Fitting a helical minibinder to a dockerin surface

The starting design was a minibinder of 94 residues, modelled with its three helices lying against a largely helical surface of the target, a dockerin type I domain-containing protein from Ruminococcus.

The target sequence: MLGDVNNDGNINAVDASSVLAYYAMISTNKDGDFDENQKAAADVDHDGKINAVDASNILSYYAYVSTTKEEVVPMEQFMKKTA

The starting binder sequence: SESIAALVDKLRAGMNKFIKIIFETIEMPPDPEERKEVKKQVKAKKKIIHKHLDKGKTQKDPKVKKRVKKGVKQIQDEVDKVDKVVMALKKEAS

A model of the two together, with the target as the first chain:
């Protein structure tokens, strides 16, 4: 599921922090620990890169999820509205 | 118990701390063009975050209050975790 980097069925601050930690690792020439499914879930803007923008997009989705009274749209749909 | 407005302000404070750490990690890549472009995009997402938090302050629904309260605890925990990782990587790179 897009944005569900830890595969727990939720998209929340844990996913945002995981992506940011991964980005910090690869930015300092370390091998990040994401598998192919995690990489696919983390690239929420579909630009082929996993960076701090992806972490910020997950954080913005979590702000939306946490504060909306309406039925929550999936991450894919949220990204289309904010692209 | 705390009002939803007070809880949203706590969530905002936690998200601002997370965003500060994001900006600190943006400085790590060696390519200045990458740093500039990522910084620009994150600034735009910061505005979106605050827009949703502002909407949350006007909510009266108990389900929203519960989600905001959960969000406050979670963001505080994750800020602490990711700050430690980022600080360790900065120290190693220096």
């Amino acid at each position: 599921m897009l944005g569900d980097v830890n595969n727990d069925g939720n998209i929340n601050a844990v996913d945002a922090s995981s992506v940011l930690a991964y980005y910090a690792m690869i930015s300092t020439n370390k091998d990040g620990d994401f598998d192919e499914n995690q990489k696919a879930a983390a690239d929420v803007d579909h630009d082929g890169k996993i960076n701090a923008v992806d972490a910020s997009n997950i954080l913005s989705y979590y702000a939306y999820v946490s504060t909306t009274k309406e039925e929550v749209v999936p991450m894919e749909q949220f990204m289309k509205k904010t692209a | 118990s705390e009002s939803i407005a007070a809880l949203v302000d706590k969530l905002r404070a936690g998200m601002n701390k997370f965003i500060k750490i994001i900006f600190e990690t943006i400085e790590m890549p060696p390519d200045p063009e990458e740093r500039k472009e990522v910084k620009k995009q994150v600034k735009a997402k910061k505005k979106i975050i605050h827009k949703h938090l502002d909407k949350g302050k006007t909510q009266k629904d108990p389900k929203v209050k519960k989600r905001v309260k959960k969000g406050v605890k979670q963001i505080q925990d994750e800020v602490d975790k990711v700050d430690k990782v980022v600080m360790a990587l900065k120290k190693e790179a220096s």

All structures and effects were worked out by computation, and none was measured in an experiment.

Helix 1 supplied the hydrophobic centre, setting M15, F18 and I22 against a patch around target L20 and L59. Helix 2 followed the target from A52 to T67, while helix 3 ran past target Y62 and A13 to a salt bridge between binder E92 and target K30. Each variant was made from, and compared with, the best design so far, which we will call the parent sequence.

Judged against the parent sequence, V42I, K45N, G56H and E78K together conferred greatly diminished predicted binding. Binder V42 had rested on target A52, V53 and S56, and G56 had grazed target T67. Binder K45 and E78 had hydrogen-bonded to target N57 and S17, respectively. Shortening one bonding side chain and reversing the other's charge may have hurt, but the variant could not be placed reliably, and it was dropped.

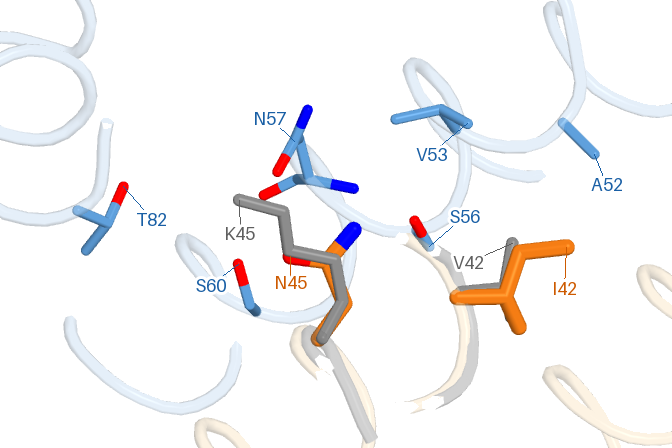
K45N and V42I overlaid on the parent's pose near target V53, S56 and N57, with old side chains gray, new ones orange and target residues blue. The close-ups each come from a single predicted structure, whose polar contacts are dashed; the discussion ignores those that don't recur across predictions.

Checked in silico, M28H with L89Y looked like a major downgrade. Binder M28 had lain against target A24 and T28, and binder L89 against target A24, M25 and K30. Stiffer, more polar rings may have suited this patch poorly, though there was no trustworthy bound structure to confirm it.

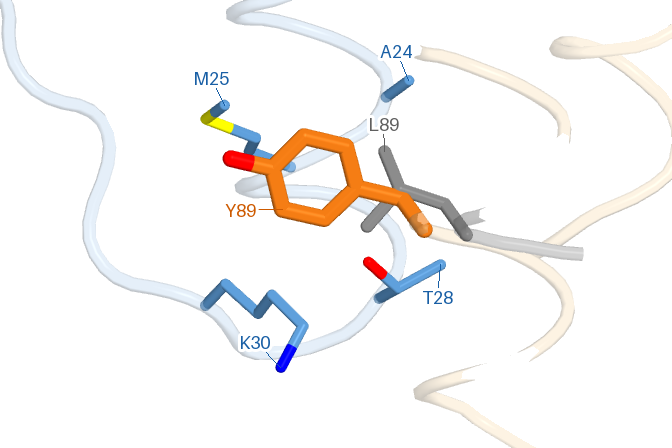
L89Y superimposed on the parent's pose beside target A24, M25, T28 and K30.

Introduced into the parent sequence, F18M and E34L produced a loss in predicted binding. The ring of binder F18 had spanned target A16, S17, L20 and L59, whereas methionine reached only L59. Leucine, meanwhile, could not replace the hydrogen bond from binder E34 to target Y23. Either loss could account for the result.

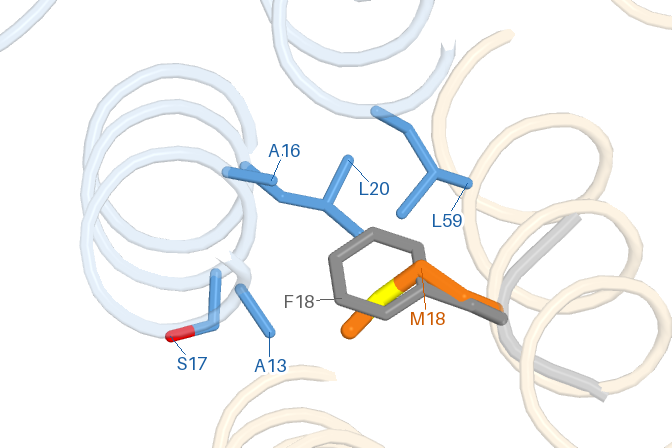
F18M among target A16, S17, L20 and L59.

The variant carrying M15I, T25L, Q59E and Q74T was predicted to bind far worse. Binder L25 added contact with target Y23, and binder E59 settled against target K69. But isoleucine at 15 only brushed target L59, where methionine had covered L59, Y62 and A63, and threonine at 74 lost the hydrogen bonds to target Y62 and the A13 backbone. Binder P29 also left target Y23 and S27. The losses apparently outweighed the additions.

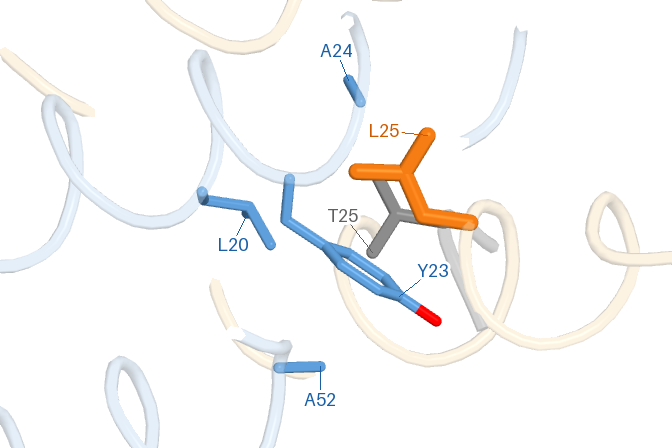
T25L beside target L20, Y23, A24 and A52.

I21L appeared inconsequential for predicted binding and was not kept. Both isomers merely skimmed target L20, so moving the branch in this peripheral helix 1 side chain probably changed little.

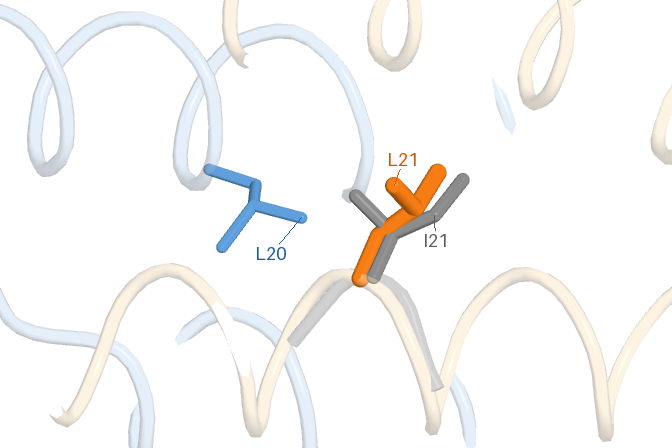
I21L next to target L20.

Compared with the parent sequence, I26E weakened computed binding. Isoleucine, late in helix 1, had leaned on target A52. Glutamate made only glancing contact with target A52 and Y23, and the hydrogen bond from binder E34 to that tyrosine disappeared. A charged group was presumably a poor partner for alanine's methyl group.

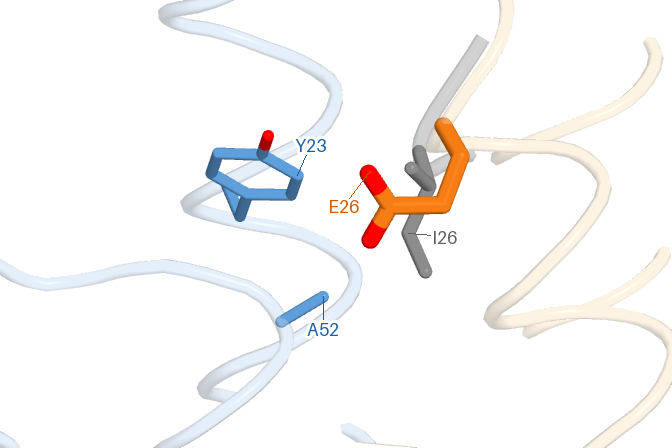
I26E with target Y23 and A52.

When I22M was checked in silico, it looked like an upgrade. In the middle of helix 1, isoleucine had touched target L20 and S56, and methionine kept both while extending to A55 and L59. Its longer, unbranched side chain seems to have filled the space between the target helices more completely. This variant became the parent sequence.

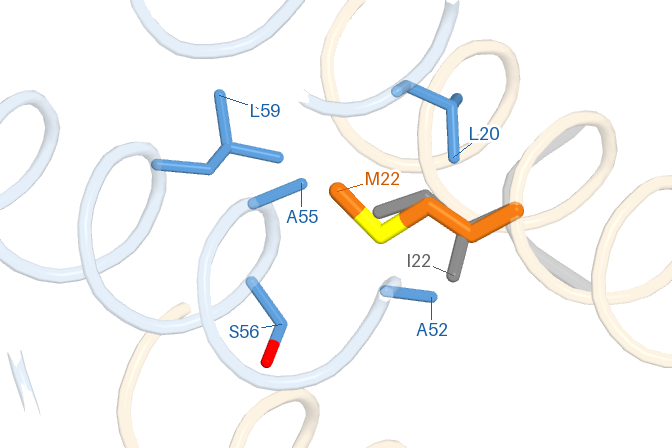
I22M amid target L20, A55, S56 and L59.

Placed in that new parent, I19V produced no net change in predicted binding and was set aside. Either helix 1 side chain only just reached target L59, so the deleted methyl group had probably contributed little.

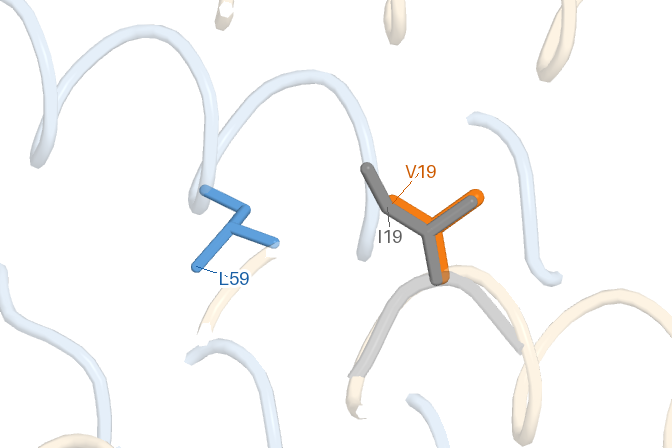
I19V near target L59.

The M28L and G71A variant was predicted to bind better. Leucine preserved methionine's contacts with target A24 and T28. On helix 3, alanine put a methyl group against target Y62, which glycine had scarcely met, and binder Q74 picked up target V14. Alanine also favors a helix more than glycine does, which offers a plausible explanation, but neither mutation was tested alone. Both were carried forward.

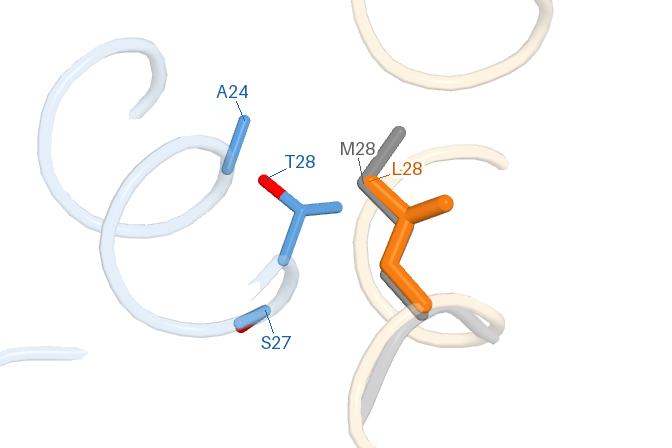
M28L alongside target A24, S27 and T28.

The combination of A71K, E78R, L89F and E92D appeared severely detrimental to predicted binding. All lay on helix 3, where the parent had A71 on target Y62, E78 hydrogen-bonded to target S17, L89 on target A24, M25 and K30, and E92 paired with that lysine. Added bulk, added positive charge and a shorter acid could each have interfered, but with no dependable pose the cause stayed open.

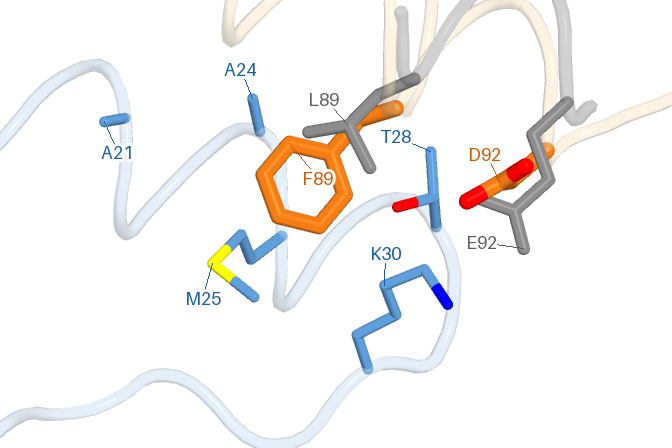
L89F and E92D laid onto the parent's pose near target A24, M25 and K30.

Relative to the parent sequence, T25V, E34F, V38W and A71Y conferred much poorer modelled binding. Valine kept threonine's contacts with target L20, Y23 and A24, while phenylalanine gave up the hydrogen bond to target Y23. Tryptophan gained target Y23 but lost A52, and tyrosine spread from target Y62 to V65 and S66. Elsewhere, binder V42 lost target A52, and binder Q74 its bond to the target A13 backbone. The large rings may have made their contacts at their neighbors' expense.

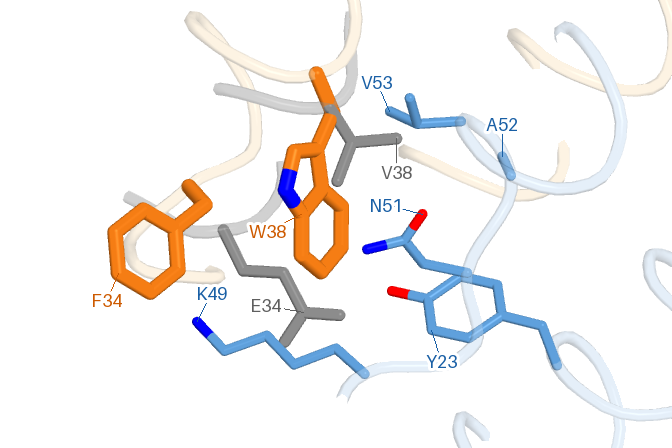
V38W and E34F with target Y23, K49, N51 and V53.

In silico, R67K looked like a wash. Like arginine, lysine reached from helix 3 to hydrogen-bond with the backbone of target V65 and T68 and lie against S66. The parent sequence kept its arginine.

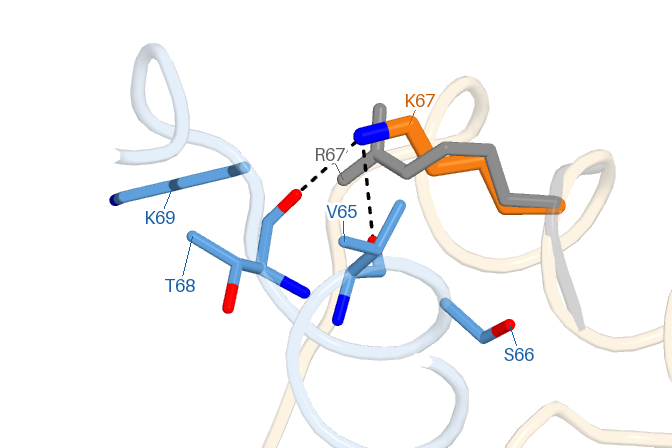
R67K beside target V65, S66 and T68.

Introducing L11I, M22F, K45N and L53F produced a large loss in predicted binding, and no credible bound arrangement emerged. Binder L11 and L53 had been at the fringe of the interface, whereas M22 had sat centrally by target L20 and L59, and binder K45 had bonded to target N57. A rigid ring at 22 may not have fitted. K45N had also featured in an earlier heavy loss, though again with other mutations.

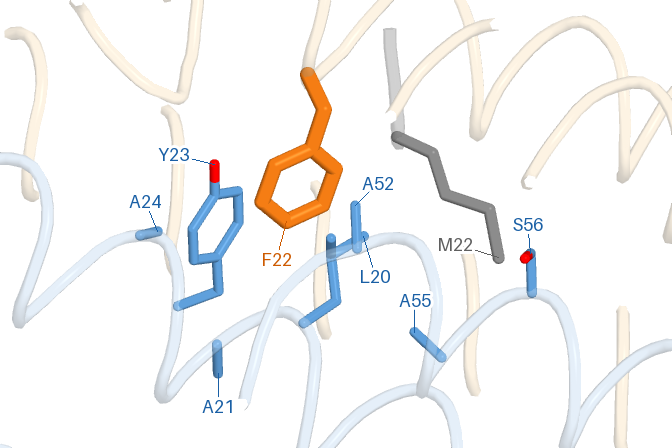
M22F overlaid on the parent's pose among target L20, A52, A55 and S56.

The variant with I19V, P29V, Q74N and I75V was computed to bind better. The shorter asparagine at 74 retained the hydrogen bonds to target Y62 and the A13 backbone, and traded contact with target V14 for packing against Y62. Valine at 75 also met that tyrosine, where isoleucine had only skirted target A13 and L59. In the binder loop, V29 kept target Y23 but lost S27, while binder V19, neutral earlier on its own, remained marginal. A closer fit around target Y62 may explain the gain, although no single mutation can claim it. All four entered the parent sequence.

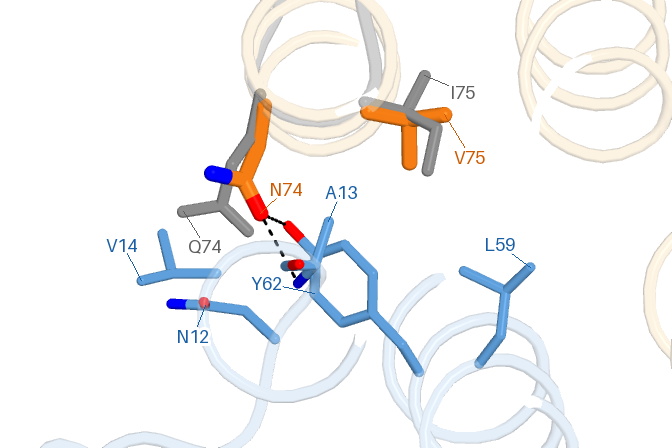
Q74N and I75V near target N12, A13, V14 and Y62.

N74Y with V75M appeared to make little difference to predicted binding. Tyrosine gave up asparagine's hydrogen bonds and rested only on target V14, while methionine kept target Y62 and added A13 and L59. Extra hydrophobic packing may have offset the lost polar contacts. The pair was not adopted.

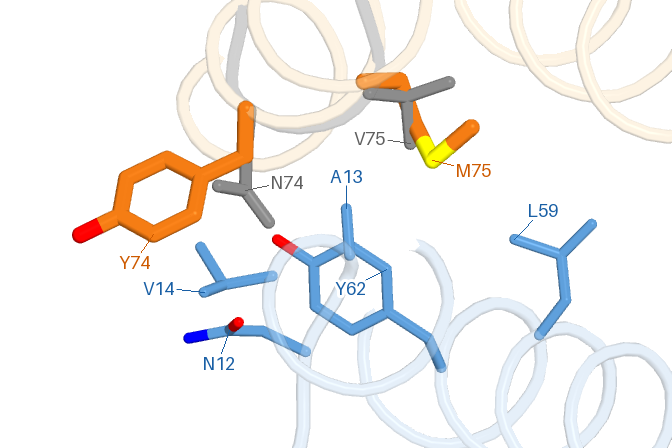
N74Y and V75M with target A13, V14, L59 and Y62.

Set against the parent sequence, R67G conferred no real change in computed binding. Glycine lost the hydrogen bonds to the backbone of target V65 and T68 and hardly reached S66, so the contacts did not explain the result. The arginine stayed, but its bonds seem to have been worth less than the structure suggested.

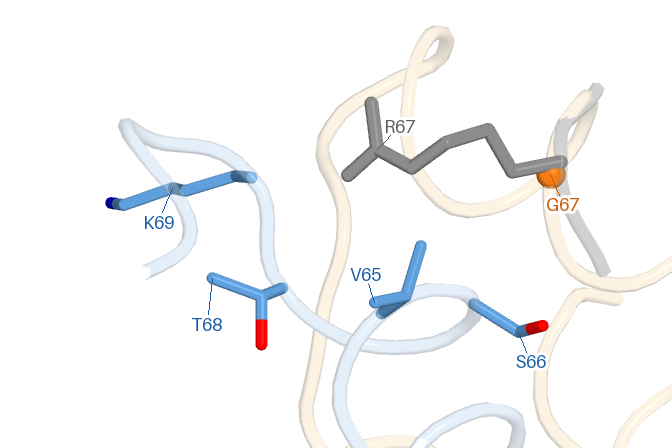
R67G near target V65, S66 and T68.

Examined in silico, A71R looked like a downgrade and was discarded. Arginine still touched target Y62 and even added a hydrogen bond to target S66, but binder N74 lost its packing on target N12, A13 and Y62. The long side chain probably disturbed the close fit one helical turn away.

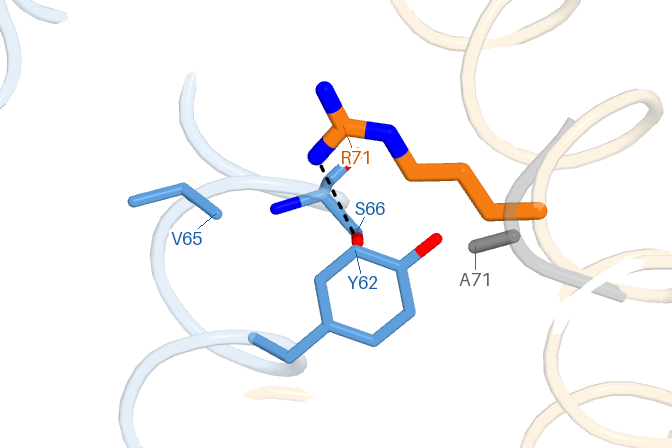
A71R beside target Y62, V65 and S66.

The best design overall therefore carried I19V, I22M, M28L, P29V, G71A, Q74N and I75V. It was predicted to bind far better than the starting design, with a confidently modelled interface.

The final binder sequence: SESIAALVDKLRAGMNKFVKIMFETIELVPDPEERKEVKKQVKAKKKIIHKHLDKGKTQKDPKVKKRVKKAVKNVQDEVDKVDKVVMALKKEAS

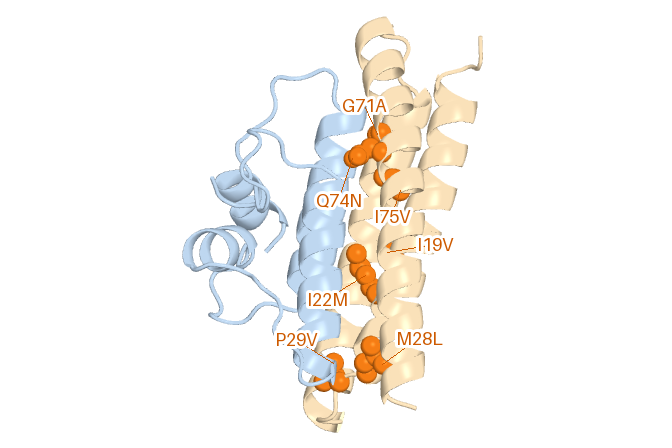
The whole final complex, with the target pale blue, the binder pale orange and side chains that differ from the start as orange spheres.

So what did this target want from a binder? The predictions favored a hydrophobic helix 1 over target L20 and L59, with M15, the aromatic F18 and, on the clearest evidence, a flexible methionine at 22. They also favored a nonpolar residue at binder 26, facing target A52. Around target Y62, the best design used compact side chains, A71, N74 and V75, although a larger pair at 74 and 75 was tolerated. It kept leucines at 28 and 89 near target A24, and a polar rim in which binder E34, K45, E78 and E92 met target Y23, N57, S17 and K30, respectively. Those leucine and rim positions, like 15 and 18, were changed only in combination, so their individual worth remained uncertain.

Binder positions 19 and 21 accepted conservative swaps, and 67 accepted even glycine. The predictions argued against glutamate at 26 and arginine at 71 and, more tentatively, against trimming the central hydrophobic contacts, reversing the charge at 78, or crowding large rings into places where smaller side chains already fitted.